# Nanobody substitutions against a bacterial 4-fold beta flower protein

The nanobody covered a surface made mostly of loops on its target, a bacterial 4-fold beta flower domain-containing protein. A proline-rich stretch ran into a segment of isoleucine, serines and leucine, with a lysine and a short glycine-rich loop nearby.

Target sequence: MEPIFDRNGRTLGWLRDEVILDTNNRNRAFIRDESVYTYQGQYLGRFNKGFFRDRHGNSVAFIQGASGGPITPIPEIPPIPPIPPISPIPPIPQIPPIPPISSLGWSTLSWEQFLVP

Starting nanobody: EVQLVESGGGLVQPGGSLTLSCAASGFTISSYLSAWYRQAPGKKRELVAGIDANGRTQYMDSVKGRFTISRDNAKNSVYLQMNSLRAEDTAVYYCATEYRDYDGDELVGSYDLWGQGTLVTVSS

A model of the two together, with the target as the first chain:
Amino acid sequence: MEPIFDRNGRTLGWLRDEVILDTNNRNRAFIRDESVYTYQGQYLGRFNKGFFRDRHGNSVAFIQGASGGPITPIPEIPPIPPIPPISPIPPIPQIPPIPPISSLGWSTLSWEQFLVP
Amino acid sequence: EVQLVESGGGLVQPGGSLTLSCAASGFTISSYLSAWYRQAPGKKRELVAGIDANGRTQYMDSVKGRFTISRDNAKNSVYLQMNSLRAEDTAVYYCATEYRDYDGDELVGSYDLWGQGTLVTVSS
């Protein structure tokens, strides 16, 4: 699993096989074709080149090795990941909007705000 | 047909200056995120400077204050002004743009478009 970090390098959760887990080991979202969705199939934003991006192309979070966005901090040493639960079967997602052009800026959204449609 | 063509590389003495140019054809460069990368022999390609569609700029620490990225929309070009050049700036410099290919309103492709590179040598 890859840790997900905020703009300050703090751990927000985990990325496993295109599933987004929070720090409470809950399945929060899934990725399909570089788009991020809730388990109700609602579009949240983009994941590409290691950045999670809002609807304006600004970055909310990153994984190690991210490029094409803001300069990332040196992240904290993440906690030991829990044993993940069995992931739900993802629904058929909504048709995503045209992806925005990536920016070099950080989003004003918090991670929890990003995860809400 | 879309492409990026770099120019302006050459041999320069330490402390000298060069301006690199990146001319875009087939698309409007100001609508996209563009960046200069460089690759020295035996090293990984590294981001030098970037400029996004909103005009935000970003620089790697070692070039900050010495290099300036800019854009000229009338010439459909991105530039890298390099001042106070050092031996460690010797590299092949590449222009890259995060390109989106549309057919009407439908996205049909998304990829990084790269130039062929221009060599900068900083040597006595």
């Amino acid at each position: 699993m890859e840790p997900i970090f905020d703009r300050n390098g703090r751990t927000l959760g985990w990325l496993r096989d295109e599933v987004i887990l929070d720090t409470n080991n809950r399945n929060r979202a899934f990725i399909r074709d570089e788009s991020v969705y809730t388990y109700q199939g609602q579009y949240l934003g983009r994941f590409n080149k290691g950045f999670f991006r809002d609807r304006h192309g600004n970055s909310v979070a990153f994984i190690q090795g991210a490029s094409g966005g803001p300069i990332t901090p040196i992240p904290e040493i993440p906690p030991i990941p829990p044993i993940p639960p069995i992931s739900p079967i993802p629904p058929i997602p909504q048709i995503p909007p045209i992806p925005p052009i990536s920016s070099l800026g950080w989003s004003t959204l918090s991670w929890e705000q990003f995860l809400v449609p | 047909e879309v492409q990026l063509v770099e120019s302006g590389g050459g041999l320069v003495q330490p402390g000298g200056s060069l301006t690199l140019s990146c001319a875009a054809s087939g698309f409007t460069i100001s609508s996209y995120l563009s960046a200069w990368y460089r690759q020295a022999p035996g090293k990984k390609r590294e981001l030098v400077a970037g400029i996004d569609a909103n005009g935000r700029t970003q620089y790697m620490d070692s070039v900050k204050g010495r290099f300036t990225i800019s854009r000229d929309n009338a010439k459909n070009s991105v530039y890298l002004q390099m001042n106070s050049l050092r031996a460690e700036d010797t590299a092949v410099y590449y222009c890259a743009t995060e390109y989106r290919d549309y057919d009407g309103d439908e996205l049909v492709g998304s990829y990084d478009l790269w130039g062929q590179g221009t060599l900068v040598t900083v040597s006595s």

All structures and binding effects described here were predicted by computation, and none was measured. Residues are numbered sequentially along each chain, without an antibody numbering scheme.

In the starting model, the binder's three CDR loops lay along target residues Ile98 to Gly105, while CDR2 also reached target Pro70 and Ile71 and CDR3 reached target Lys49. Each variant carried one substitution and was compared with the reference, the best design up to that point.

## Asp52Gln

Asp52Gln in CDR2 sharply decreased predicted affinity, and the starting design remained the reference. The aspartate had rested against target Ser103 and Leu104 and hydrogen-bonded to the Leu104 backbone. With glutamine, the binder could not be placed reliably. A longer, neutral side chain probably could not reproduce the carboxylate's close fit to the backbone.

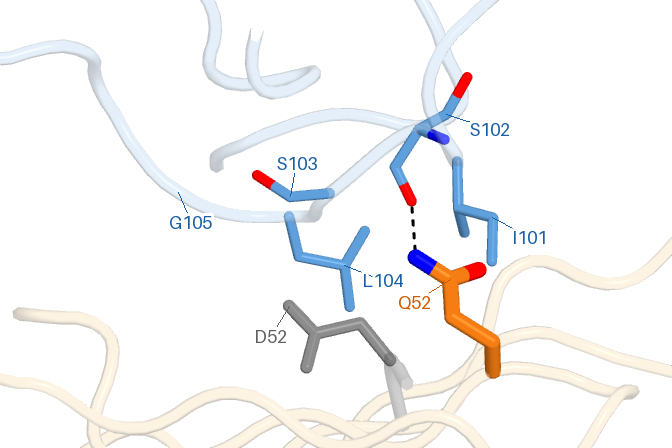
Asp52Gln beside target Ile101 to Gly105, with the old side chain gray, the new one orange and target residues blue. In every panel, a dashed line is a polar contact in that particular model; some don't hold up in repeat predictions, and the text doesn't count them.

## Arg100Tyr

With Arg100Tyr in CDR3, the modelled interaction got stronger, and this variant became the reference. Arginine had contacted target Ile101 and hydrogen-bonded to the backbone of target Pro100. Tyrosine kept these interactions and added hydrogen bonds to the backbone and side chain of target Ser102, while binder Glu98 lost its bond to that backbone. Either the new bonds or the ring's fit against Ile101 could have accounted for the gain.

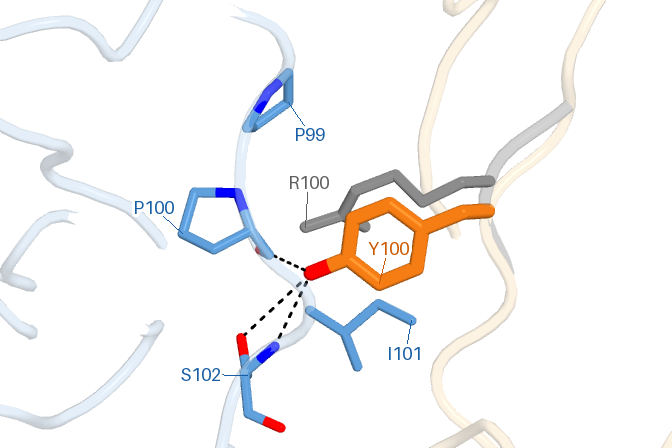
Arg100Tyr with target Pro99, Pro100, Ile101 and Ser102.

## Leu33Ile

Leu33Ile in CDR1 was computed to be favorable and was carried forward. Leucine had touched target Gly68 and Leu104, whereas isoleucine lay along Ser102, Ser103 and Leu104. Elsewhere, binder framework residue Leu47 met target Ile71, and binder Gln58 exchanged a backbone hydrogen bond with target Leu104 for one with Gly69. Moving the side-chain branch closer to the main chain apparently let the surfaces settle together better.

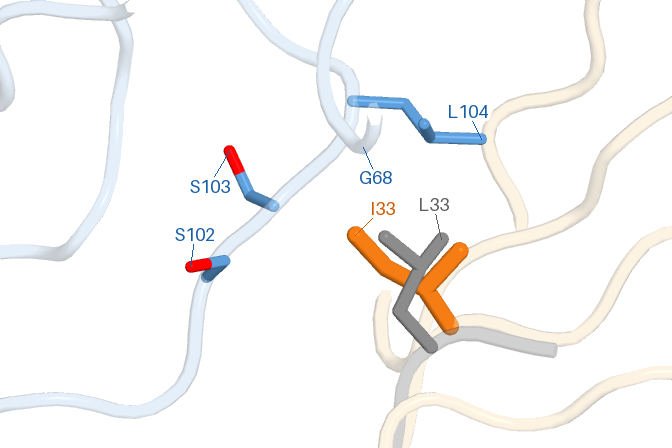
Leu33Ile with target Gly68 and Ser102 to Leu104.

## Glu98Asp

Glu98Asp in CDR3 was expected to reduce affinity greatly and was not kept. The glutamate had formed a salt bridge with target Lys49, and the variant had no dependable binding arrangement. Aspartate carries the same charge on a chain one methylene shorter, which suggested that reach mattered here.

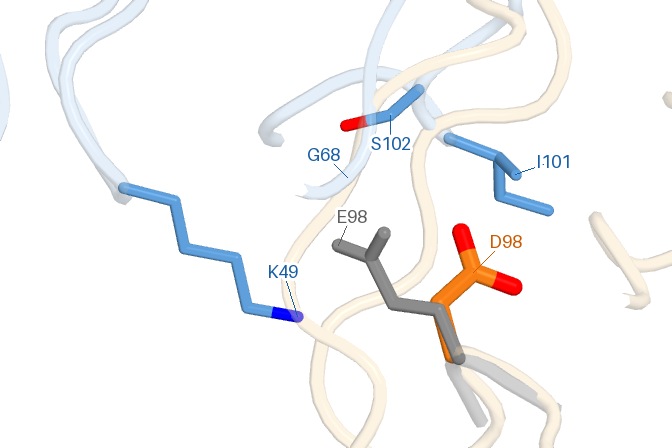
Glu98Asp laid onto the reference pose, with target Lys49, Gly68, Ile101 and Ser102.

## Tyr100Pro

The modelled interaction became much weaker with Tyr100Pro, so tyrosine stayed. It had lain against target Ile101 and hydrogen-bonded to Ser102, whereas proline made no persistent contact. Binder Tyr32 also lost target Ile101, and binder Tyr102 lost target Ile98 and Pro99. A new hydrogen bond from binder Ser110 to target Asn48 did not compensate. Besides removing the aromatic ring, proline may have distorted CDR3 through its restricted backbone geometry.

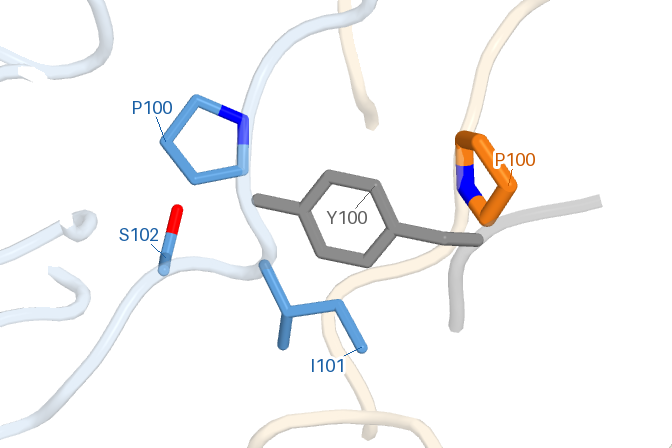
Tyr100Pro with target Pro100, Ile101 and Ser102.

## Tyr32Ser

Predicted affinity decreased with Tyr32Ser in CDR1, and the reference was unchanged. The tyrosine had pressed against target Ile101, which serine only grazed. Binder Tyr100 also lost a hydrogen bond to target Ser102, and binder Tyr102 lost its contacts with target Ile98 and Pro99. The large ring plausibly both covered the isoleucine and supported CDR3.

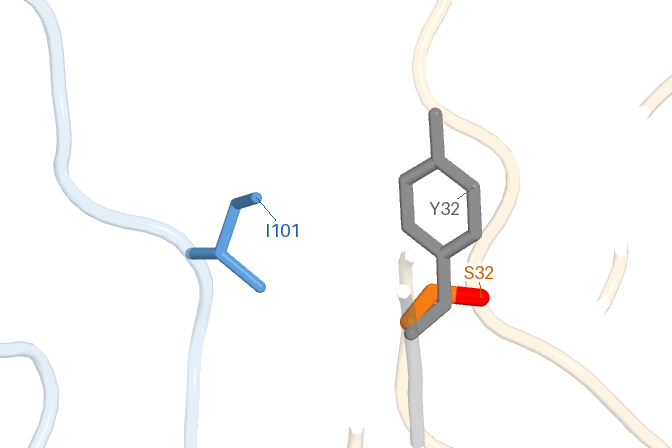
Tyr32Ser with target Ile101.

## Arg56Ser

Arg56Ser in CDR2 was computed to be strongly unfavorable and was dropped. In the reference, arginine hydrogen-bonded to target Asn58 and Ser103 and lay against Gly105. The serine variant gave no convincing model of the complex. Although serine can form hydrogen bonds, it was probably too short to span these partners, and losing the positive charge may also have contributed.

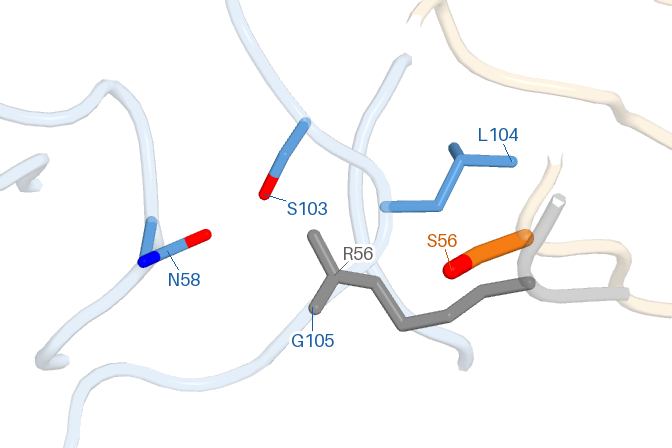
Arg56Ser with target Asn58 and Ser103 to Gly105.

## Glu98Tyr

Glu98Tyr caused a large decrease in predicted affinity, so glutamate was retained. The substitution removed the carboxylate that had paired with target Lys49, and the binder's position became uncertain. A bulky, neutral ring cannot form that salt bridge. Together with the aspartate result, this pointed to a need for both the charge and the length of glutamate.

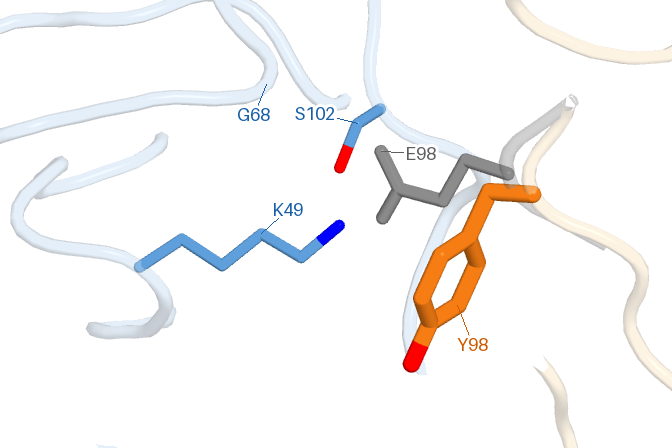
Glu98Tyr laid onto the reference pose, with target Lys49, Gly68 and Ser102.

## Ile51Asn

Ile51Asn in CDR2 weakened the modelled interaction and was set aside. Both residues only brushed target Leu104, so the contacts did not explain the result. One possibility was that the hydrophobic isoleucine helped hold CDR2 in shape from within the nanobody.

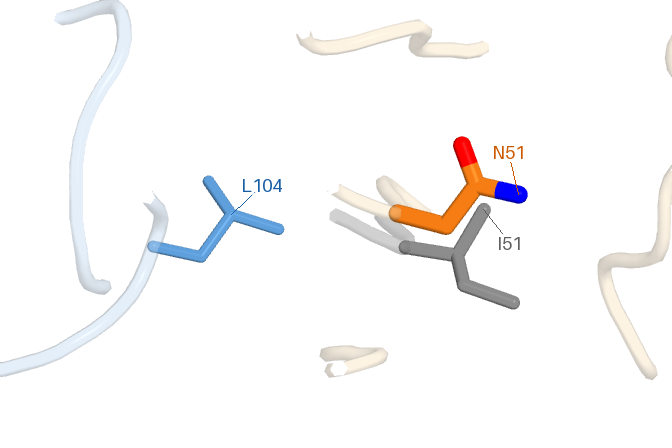
Ile51Asn with target Leu104.

## Leu107Phe

Leu107Phe in CDR3 was expected to enhance affinity greatly, and it joined Tyr100 and Ile33 in the reference. Both side chains sat against target Pro99, and binder Arg56 gained contact with target Leu104. Aromatic faces often stack well on proline rings, so a better fit to the same partner was a likely explanation, perhaps helped by the adjustment in CDR2.

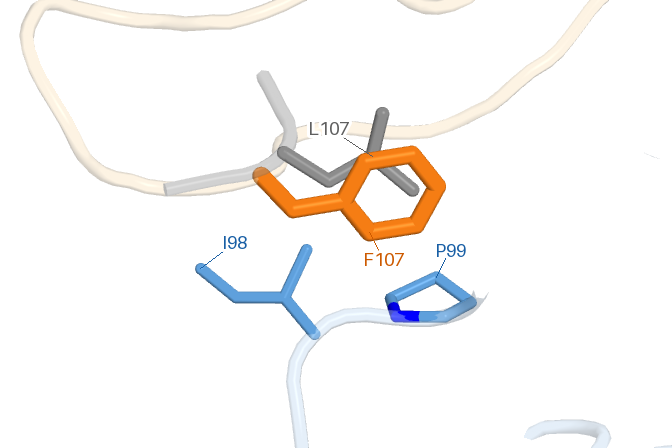
Leu107Phe with target Ile98 and Pro99.

## Asp52Gly

Predicted affinity fell steeply with Asp52Gly, and the reference stood. Glycine removed the side chain that had fitted against target Ser103 and Leu104 and bonded to the Leu104 backbone, and no well-defined complex emerged. Since both lengthening and removing this side chain were costly, the site seemed to need aspartate's particular size and polar geometry.

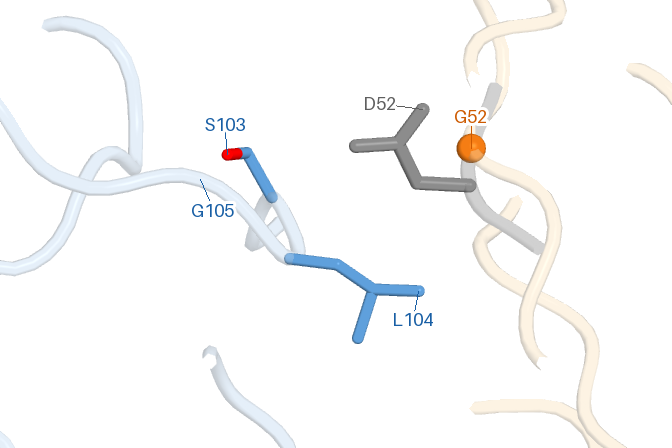
Asp52Gly with target Ser103, Leu104 and Gly105.

## Ser31Asp

Ser31Asp in CDR1 left predicted affinity about the same and was not adopted. Serine and aspartate alike made only glancing contact with target Ile101. The position appeared to lie at the rim of the interface, where a new negative charge had little to pair with or disturb.

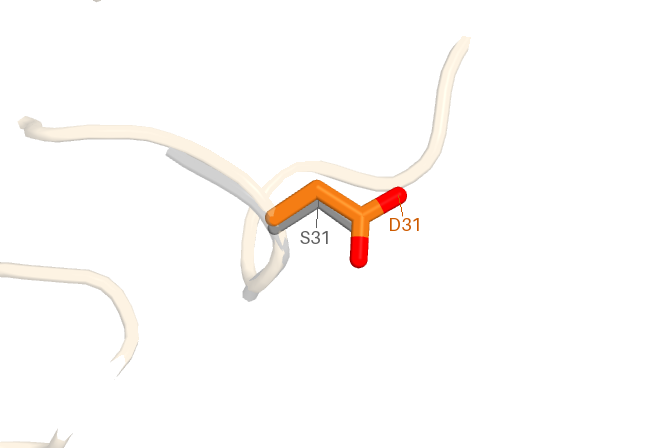
Ser31Asp, with no target residue close enough to be drawn.

## Gln58Lys

Gln58Lys in CDR2 made the modelled interaction far weaker and was discarded. Glutamine had hydrogen-bonded to the backbone of target Gly69 and Ile71 while contacting Pro70, Ile71 and Leu104. Lysine kept much of this but lost the Ile71 hydrogen bond and the Pro70 contact, and binder Leu47 came away from target Ile71. An amide both donates and accepts hydrogen bonds, whereas lysine's ammonium group only donates, which probably made it a poorer match for this backbone.

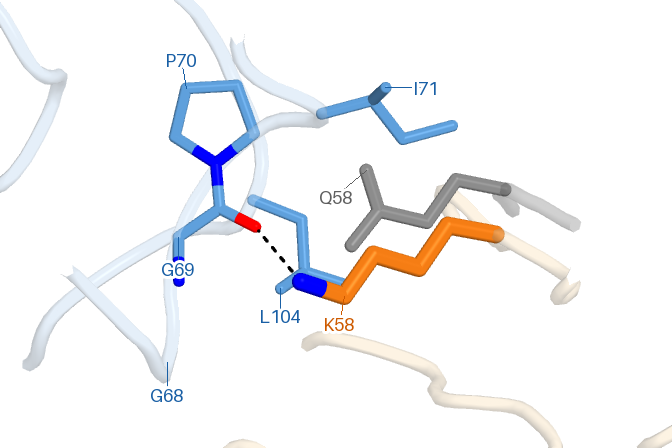
Gln58Lys with target Gly68 to Ile71 and Leu104.

## Asp112Glu

Asp112Glu in CDR3 was computed to be unfavorable, so aspartate remained. Either acid formed a salt bridge with target Lys49, leaving no lost contact to explain the difference. The extra methylene may have imposed a less comfortable geometry or added flexibility that had to be given up on binding.

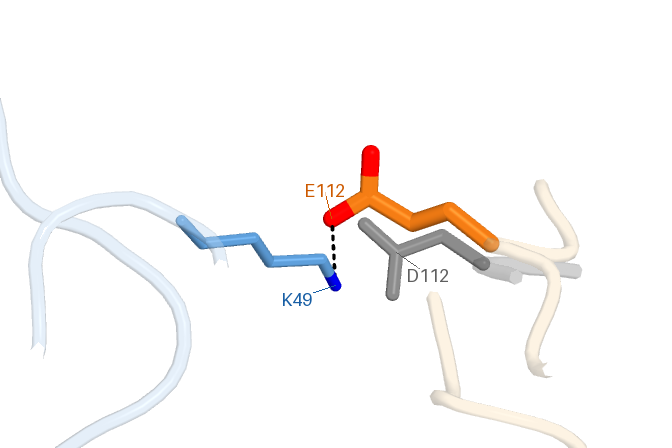
Asp112Glu with target Lys49.

## Tyr100Phe

With Tyr100Phe, the modelled interaction was essentially as strong as before, and the reference kept tyrosine. Phenylalanine still lay against target Ile101 but lacked the hydrogen bonds to target Pro100 and Ser102. This suggested that the earlier gain over arginine came mainly from the aromatic ring. Interface hydrogen bonds can add little overall, because their partners must first give up bonds to water.

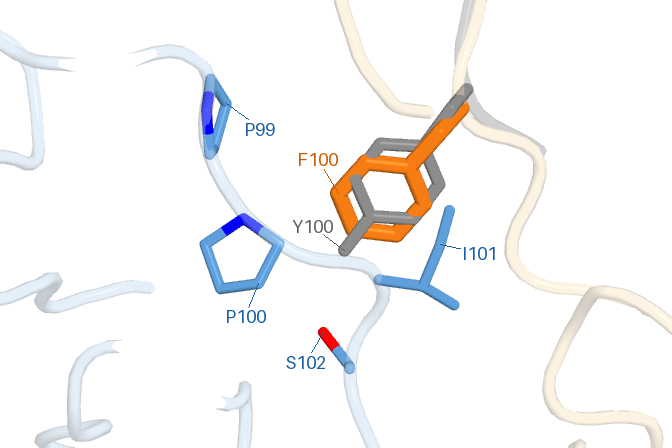
Tyr100Phe with target Pro99 to Ser102.

## Phe107Ile

Phe107Ile was expected to reduce affinity by a large margin and was not carried forward. Isoleucine still contacted target Pro99, as phenylalanine and leucine had. Both aliphatic residues thus fared much worse than phenylalanine against the same partner, supporting the inference that a broad, flat ring suited this proline.

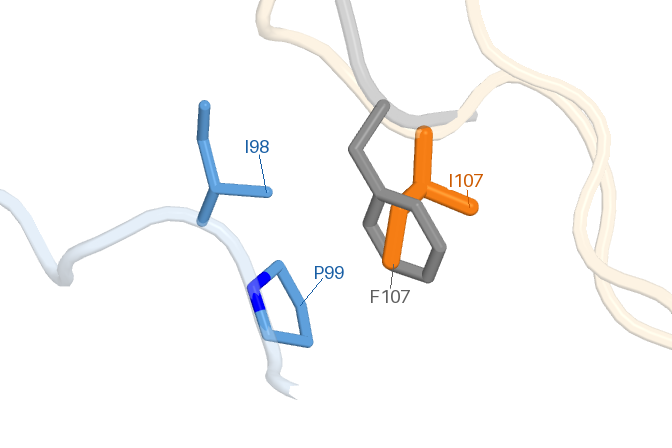
Phe107Ile with target Ile98 and Pro99.

## Arg100Tyr, Leu33Ile and Leu107Phe together

The best design combined Arg100Tyr, Leu33Ile and Leu107Phe. Its predicted affinity was far higher than that of the starting nanobody, and its interface was modelled with confidence.

Final nanobody: EVQLVESGGGLVQPGGSLTLSCAASGFTISSYISAWYRQAPGKKRELVAGIDANGRTQYMDSVKGRFTISRDNAKNSVYLQMNSLRAEDTAVYYCATEYYDYDGDEFVGSYDLWGQGTLVTVSS

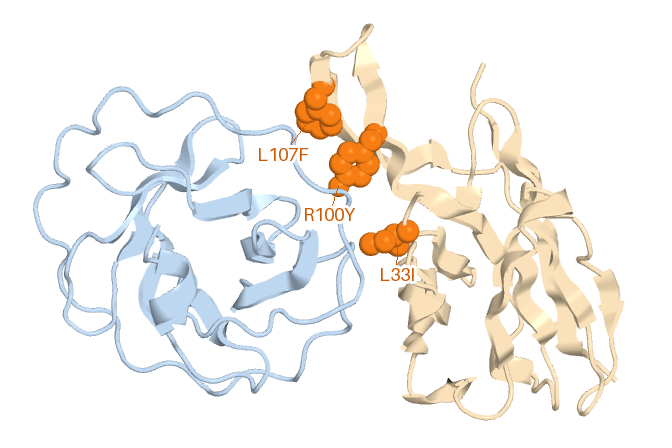
The whole final complex, with the target pale blue, the binder pale orange and the substituted side chains Ile33, Tyr100 and Phe107 as orange spheres.

## What the predictions favored on this target

Along the target's proline-rich stretch, the predictions favored aromatic binder side chains: phenylalanine at 107 against target Pro99, with tyrosine at 32 and either tyrosine or phenylalanine at 100 against target Ile101. At binder position 33, isoleucine was preferred to leucine beside target Ser102 to Leu104.

The polar positions appeared to need a close match in length and chemistry. The models favored binder Asp52 at the backbone of target Leu104, binder Arg56 alongside target Leu104 and Gly105, and the amide of binder Gln58 at the backbone of target Gly69 and Ile71. Target Lys49 was best served by glutamate at binder position 98 and aspartate at 112.

The predictions argued against exchanging one of these acids for the other, or trading the aromatic rings for serine, proline or branched aliphatic residues. They also disfavored lysine at binder position 58, shortening the side chains at 52 or 56, and asparagine in place of Ile51, even though that residue scarcely reached the target. Keeping a charge or a contact was often insufficient, and the shape of the side chain that supplied it seemed to matter as well.